# Mutating a minibinder against a DUF2508 family protein

The target was a DUF2508 family protein from *Lacticaseibacillus saniviri*, or possibly one domain of it.

Target sequence: MFGRTKHQLKTQADQQLLEDIEEARLQIRLKRDLMTQMTDTDEQLKMSLLIQQGIFNFLYHQARVRQVSPKQVAAITAQRMNRDY

Starting binder: SSVEKLKEELRRLLREFDEAVEEFIEVEEEEEDDEEDDEQYADFREIASAIAAKIEKSDSEEALAEAKHQLRKIISILQAFIAAMKEEEED

Here is the predicted structure of the unmutated complex.
Amino acid sequence: MFGRTKHQLKTQADQQLLEDIEEARLQIRLKRDLMTQMTDTDEQLKMSLLIQQGIFNFLYHQARVRQVSPKQVAAITAQRMNRDY
Amino acid sequence: SSVEKLKEELRRLLREFDEAVEEFIEVEEEEEDDEEDDEQYADFREIASAIAAKIEKSDSEEALAEAKHQLRKIISILQAFIAAMKEEEED
Repeated sequence: MFGRTKHQLKTQADQQLLEDIEEARLQIRLKRDLMTQMTDTDEQLKMSLLIQQGIFNFLYHQARVRQVSPKQVAAITAQRMNRDY
Repeated sequence: SSVEKLKEELRRLLREFDEAVEEFIEVEEEEEDDEEDDEQYADFREIASAIAAKIEKSDSEEALAEAKHQLRKIISILQAFIAAMKEEEED
């Protein structure tokens, strides 16, 4: 549809960013849970966790800088402080 | 061998990753954020170092393929942000 405003495009990009943040958060949780179930350290799992943490930190920073949905960012911040171990 | 092919692809992707990070910094220069930007770039350097070490030490096709998958993902994320930022500047 021709005529979409920049506000509508920004809102769609904001939703994608929040979805990507949630995906990274879930991957971190899954990998941490796997690590607690193991009796020794898995080098591959440690690297995967490092990458997902970097992705999450980057996306979270972008959400703050771009002022994406302050309510949803605050919710994500509260989850980080609770340490979803 | 497929392991050597994967290592060659990973080395190429590492160069693409470095280039994507540099381009992101160039496009973001207008933000003028300070210490927080440095922290996210430190994460990217640590990721690149970990993958480089995997390339040197691993003969596991599965481990190398997973590293390739994750590296492609982070490159794609960076490129999407670069594209979005350039569109905002043009309009």

Every structure and every effect on binding described here came from computation, not from experiment.

## E31L + F81E

Binder Glu31 sat in a loop without lasting target contact, while Phe81, in helix 3, lay against the target's Leu17, Phe58, Leu59, Gln62 and Arg66. The design ranked higher than the start and became the incumbent.

Leu31 also stayed clear of the target. Glu81 kept the contact with Phe58, hydrogen-bonded to Gln62 and formed a salt bridge with Arg66. A long polar side chain may suit this partly polar patch, although neither mutation was tested alone.

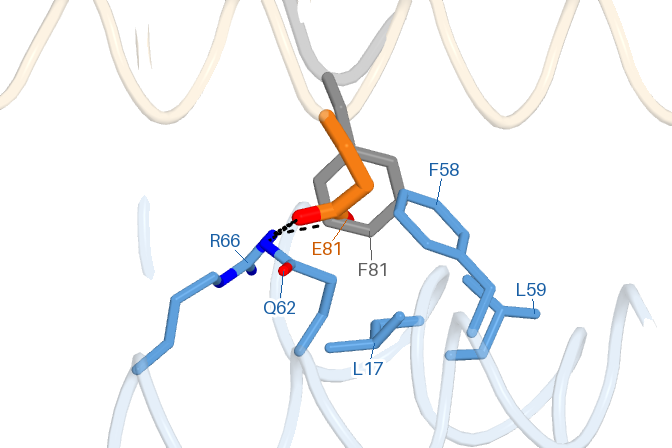
F81E beside target Leu17, Phe58, Leu59, Gln62 and Arg66, with the old side chain gray, the new one orange and target residues blue. Only one of the repeated predictions is pictured each time, with dashes for its possible hydrogen bonds; some don't hold up in repeat predictions, and the text doesn't count them.

## D37T + A80R

Neither Asp37 in the incumbent's helix 2 nor Ala80 in helix 3 engaged the target consistently. Replacing them brought a predicted gain, and both mutations were carried forward.

Thr37 only grazed target His61, but Arg80 reached target Gln16 and made a salt bridge with Asp20. That new charge pair seemed the likelier contributor, though it was not isolated.

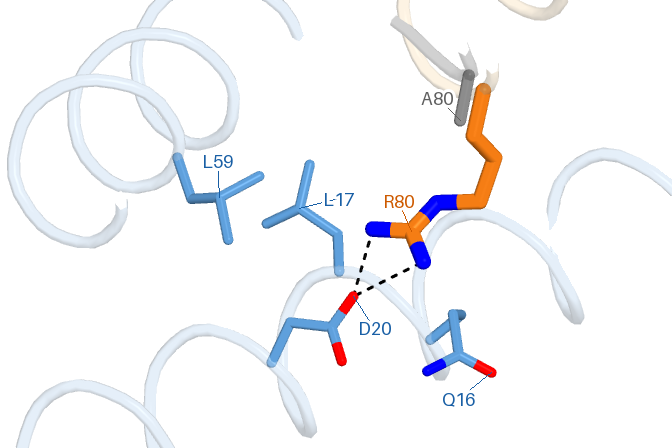
A80R with target Gln16, Leu17, Asp20 and Leu59.

## A67K + K73Q

In binder helix 3, Ala67 rested against target Met47 and Lys73 against Ile55. Predicted affinity was far lower after these mutations, and both were discarded.

Lys67 contacted target Met47 and Ile51 and hydrogen-bonded to Ser48, while Gln73 bonded to Gln52. However, binder residues 73 and 77 both lost Ile55, and binder Asp43 lost its bond to target Asn57. The new hydrogen bonds probably could not repay the disturbed packing and the placement of a charge among nonpolar residues.

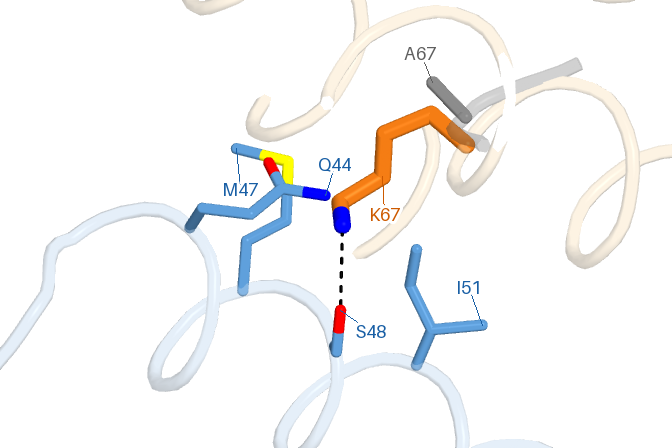
A67K with target Gln44, Met47, Ser48 and Ile51.

## E81R

Binder Glu81 lay against target Phe58 and Leu59, with a hydrogen bond to Gln62 and a salt bridge to Arg66. Reversing its charge was predicted to be harmless but offered no advantage, so Glu81 stayed.

Arg81 contacted target Leu17, Phe58 and Leu59 and came close to the like charge of Arg66. Meanwhile, binder Glu88 took over the salt bridge. This compensation may explain why an acid at position 81 was dispensable.

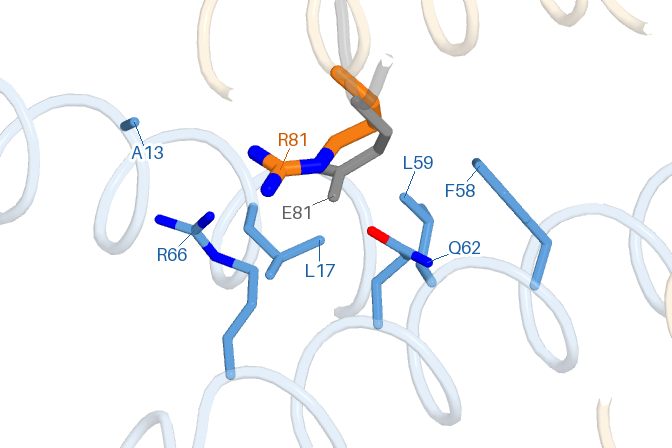
E81R with target Leu17, Phe58, Leu59, Gln62 and Arg66.

## E46W + E81R

Here the charge reversal at binder Glu81, the partner of target Gln62 and Arg66, accompanied a mutation of Glu46, which leaned on target Leu50 from helix 2. The design was inferior by the score and was dropped.

Trp46 touched Leu50 and hydrogen-bonded to its backbone. The binder repositioned, with Arg81 bonding to the backbone of target Ala13 while remaining near Arg66, and the link from binder Asp43 to target Asn57 broke. Since E81R alone had been neutral, the bulky tryptophan, or its combination with arginine, was the probable cause.

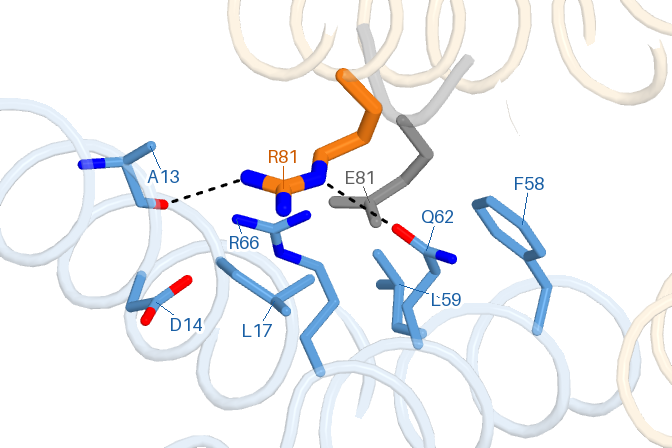
E81R in the double mutant, with target Ala13, Leu17, Phe58 and Arg66.

## Q40L

Gln40, in binder helix 2, lay against the rings of target Phe58 and His61. Leucine was predicted to be helpful, and this design became the incumbent.

Leu40 kept both contacts and added target Asn57, although binder Glu81 lost touch with target Leu59. A nonpolar side chain probably suited the two rings better than an amide, which is costly to shield from water.

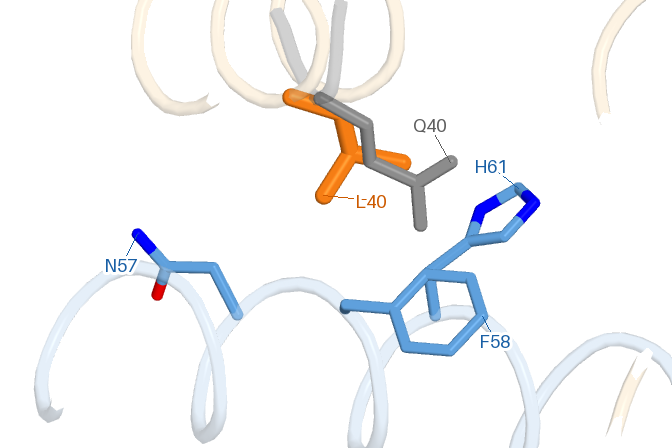
Q40L with target Asn57, Phe58 and His61.

## K54F

The binder's Lys54, in helix 2, hydrogen-bonded to target Gln44 and lay along Met47. With phenylalanine there, predicted affinity was essentially unchanged, and the lysine was retained.

Phe54 covered both residues but could not make the hydrogen bond, and binder Ala67 lost contact with Met47. The extra nonpolar surface may simply have balanced those losses.

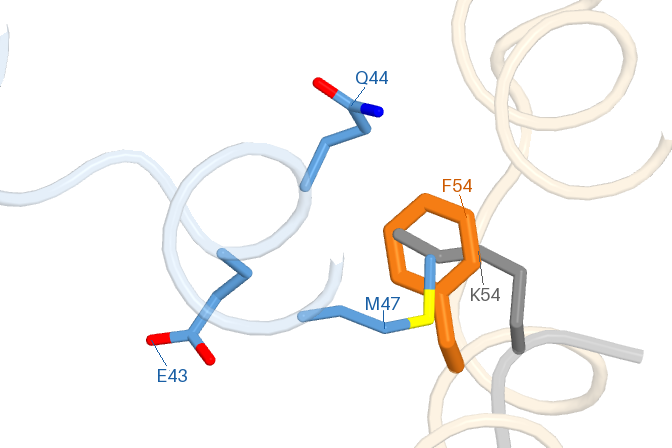
K54F with target Glu43, Gln44 and Met47.

## F44V + Q70D

Binder Phe44 met target Phe58 from helix 2, while Gln70 in helix 3 hydrogen-bonded to target Ser48 and touched Ile51. The pair produced a predicted loss and was not kept.

Val44 scarcely reached Phe58. Asp70 stayed against Ile51 but bonded to target Gln52 instead of Ser48, and binder Glu36 let go of target His61. Either thinner cover over Phe58 or a charge beside Ile51 could have been responsible.

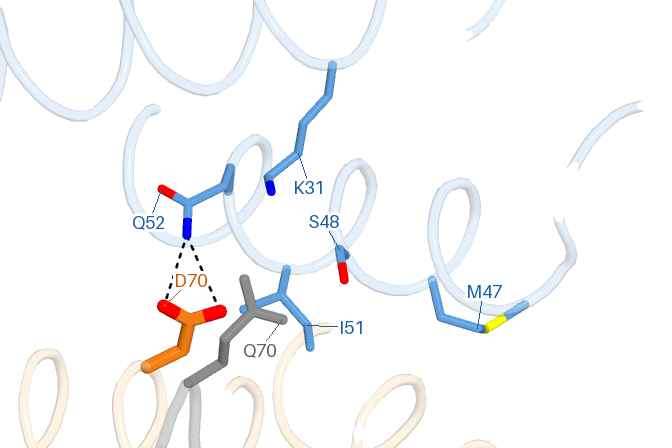
Q70D with target Met47, Ser48, Ile51 and Gln52.

## K54R + K73F

Two binder lysines were replaced: Lys54, which engaged target Gln44 and Met47, and Lys73, which lay across Ile55. The design ranked level with the incumbent and did not replace it.

Arg54 preserved the hydrogen bond to Gln44 and extended to target Ser48. Phe73 kept Ile55 and also touched target Asp20. Binder Glu46 and Ile47 both lost target Leu50, so contacts seemed to have been redistributed without net benefit.

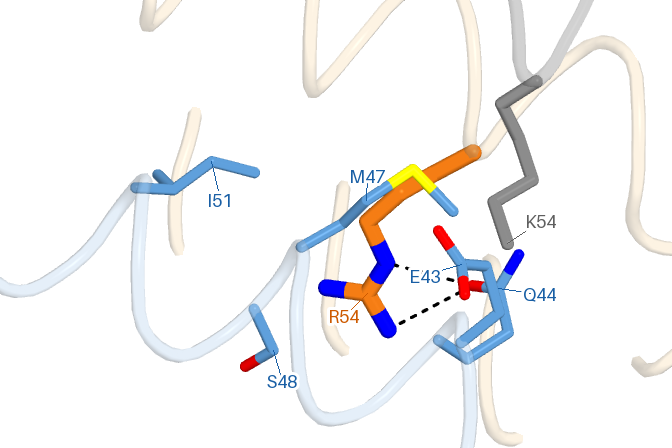
K54R with target Gln44, Met47, Ser48 and Ile51.

## E36D + A50S

In binder helix 2, Glu36 hydrogen-bonded to target His61 and formed a salt bridge with Arg64, whereas Ala50 just brushed target Met47 and Leu50. The mutations gave neither a predicted gain nor a loss, and the incumbent stood.

The shorter Asp36 no longer held the target, but neighboring binder Glu35 took up both His61 and Arg64, plausibly compensating. Ser50 remained as marginal as the alanine.

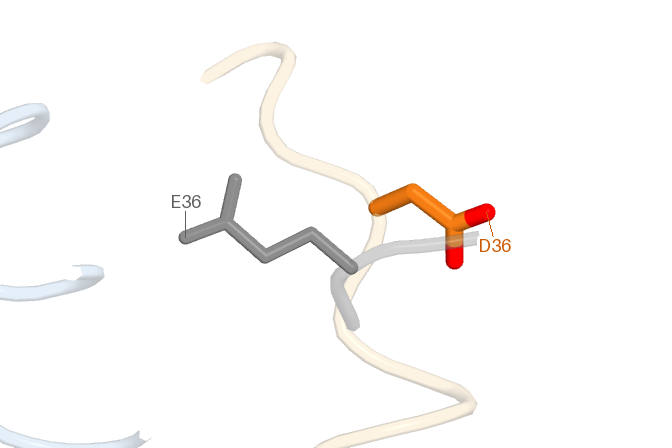
E36D, with the old binder superimposed on the new pose and no target residue near enough to draw.

## E66Q

Glu66, in binder helix 3, made only glancing contact with target Gln44 and Ser48. Removing its charge left the ranking much as before, and the mutation was not adopted.

Gln66 settled against Gln44 and hydrogen-bonded to it, while binder Ala67 lost target Met47. Such a peripheral bond was probably worth little in competition with water.

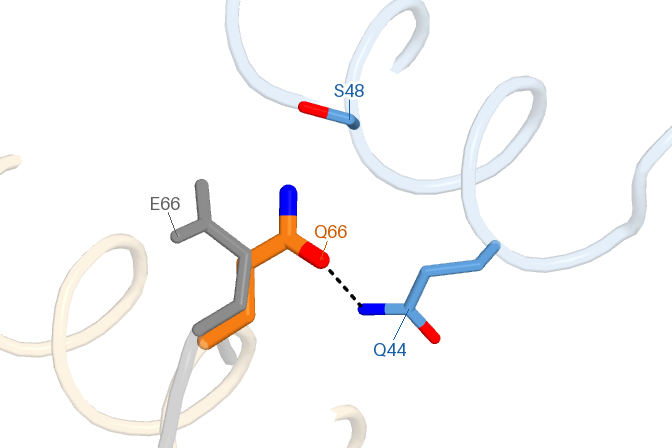
E66Q with target Gln44 and Ser48.

## F24V + A50D

Phe24 reached target Phe58 from binder helix 1, and binder Ala50 sat at the fringe of target Met47 and Leu50. This design ranked lower, so the incumbent remained.

Val24 still touched Phe58, and Asp50 now pressed against Met47 and Leu50. Binder Glu81 lost its bond to target Gln62, which binder Glu28 picked up. Serine had been tolerated at position 50, so a charge against two nonpolar residues was a plausible liability, but the smaller residue at 24 could equally have mattered.

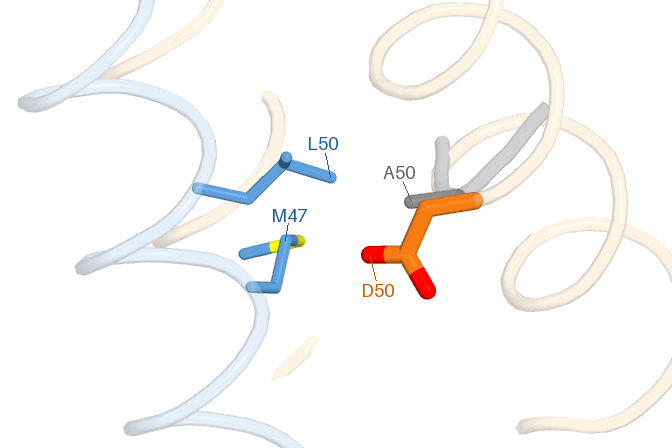
A50D with target Met47 and Leu50.

## L78N

Binder Leu78, in helix 3, was one of the nonpolar residues around target Phe58. Asparagine was predicted to be severely harmful and was rejected.

Asn78 still touched Phe58, but the binder sat differently on the target. Its Phe24 picked up target His61, Gln62 and Val65, while its Glu36 lost His61 and its Leu40 lost Asn57. A polar amide probably disrupted the hydrophobic cluster that positioned the helices.

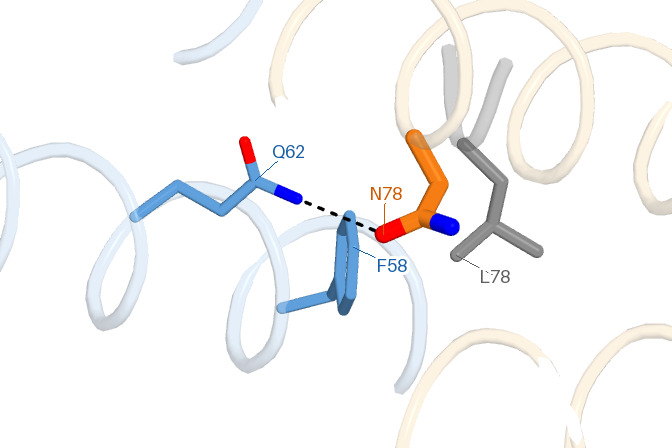
L78N with target Phe58 and Gln62.

## E36V + E66D

Binder Glu36 held target His61 and Arg64, while binder Glu66 skimmed Gln44 and Ser48. The design was neither superior nor inferior by the score and was set aside.

Val36 kept contact with His61 but gave up the hydrogen bond and salt bridge, and Asp66 bonded to Gln44. Together with the earlier variants, this suggested that neither position needed a particular polar interaction.

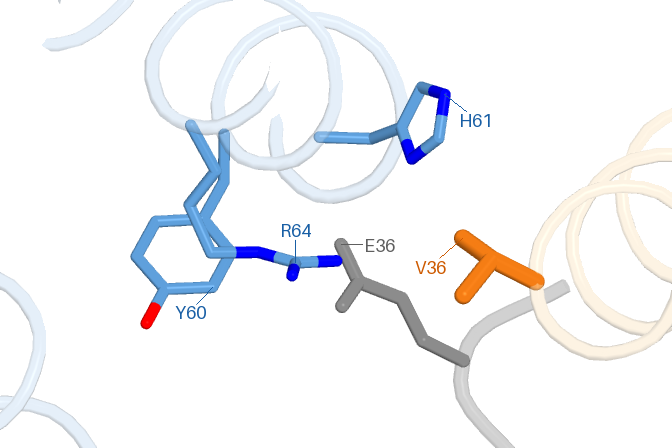
E36V with target Tyr60, His61 and Arg64.

## L40V + D43Y

On binder helix 2, Leu40 touched target Asn57, Phe58 and His61, and Asp43 hydrogen-bonded to Asn57. Predicted affinity hardly moved, and neither mutation was kept.

Val40 retained all three contacts, consistent with a preference for nonpolar residues there. Tyr43 traded the hydrogen bond for contact with target Leu50, Gln53, Gly54 and Asn57. The ring apparently found room beside the glycine, but the broader contact brought no net benefit to the pair.

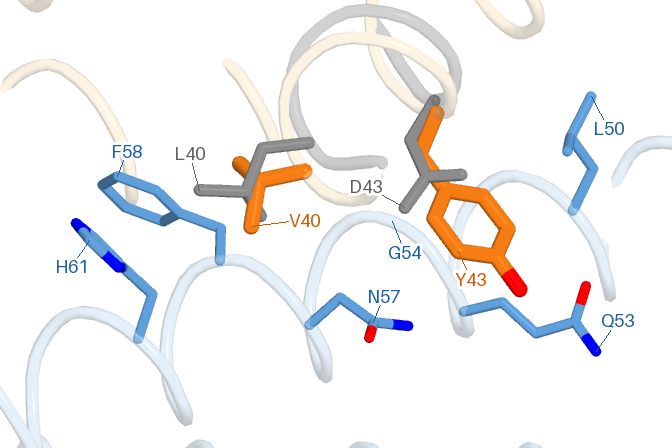
L40V + D43Y with target Leu50, Gln53, Gly54, Asn57, Phe58 and His61.

## E66Q + I77V

Binder Glu66, at the edge of target Gln44 and Ser48, was mutated along with Ile77, which spanned target Ile55, Phe58 and Leu59. The pair was predicted to be harmless, without improving on the incumbent.

Gln66 again bonded to Gln44, and Val77 kept Phe58 and Leu59 but lost Ile55. Because E66Q alone was neutral, the slightly smaller hydrophobic residue appeared to be tolerated.

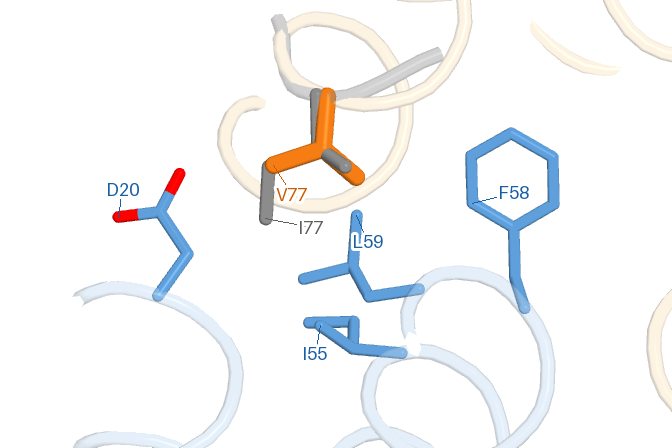
I77V with target Asp20, Ile55, Phe58 and Leu59.

## What the predictions favored

The best design carried E31L + D37T + Q40L + A80R + F81E. It ranked far higher than the start, and its interface was predicted with confidence.

Final binder: SSVEKLKEELRRLLREFDEAVEEFIEVEEELEDDEETDELYADFREIASAIAAKIEKSDSEEALAEAKHQLRKIISILQREIAAMKEEEED

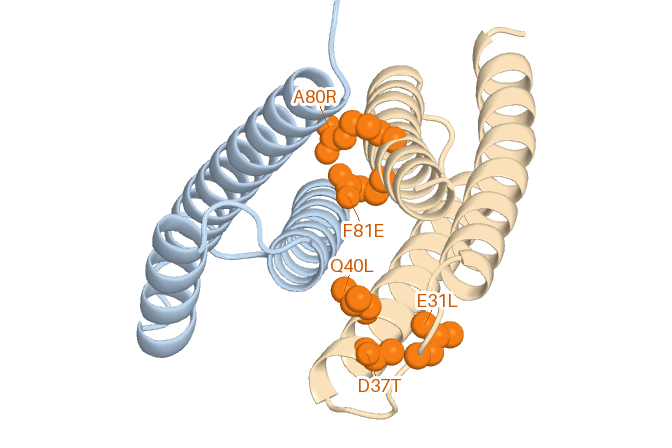
The final complex, with the target pale blue, the binder pale orange and side chains that differ from the start as orange spheres.

The predictions favored a hydrophobic enclosure for target Phe58, supplied by binder Phe24, Leu40, Phe44, Ile77 and Leu78. Single mutations gave the clearest evidence: leucine outranked glutamine at 40 and far outranked asparagine at 78. The nonpolar contact continued along target Met47, Leu50, Ile51 and Ile55, met by binder Ile47, Ile51, Ala67, Ile74 and the stem of Lys73.

At the margins, the favored design paired binder Arg80 with target Asp20 and binder Glu81 with target Gln62 and Arg66, though position 81 accepted either charge. Binder positions 36, 54 and 66 were permissive, and extra contacts there brought no predicted gain.

Above all, the predictions argued against a polar residue at binder position 78. Less certainly, because these mutations came in pairs, they disfavored shrinking Phe24 or Phe44, placing tryptophan at 46, and introducing charges at 50, 67 or 70 beside the target's nonpolar stripe.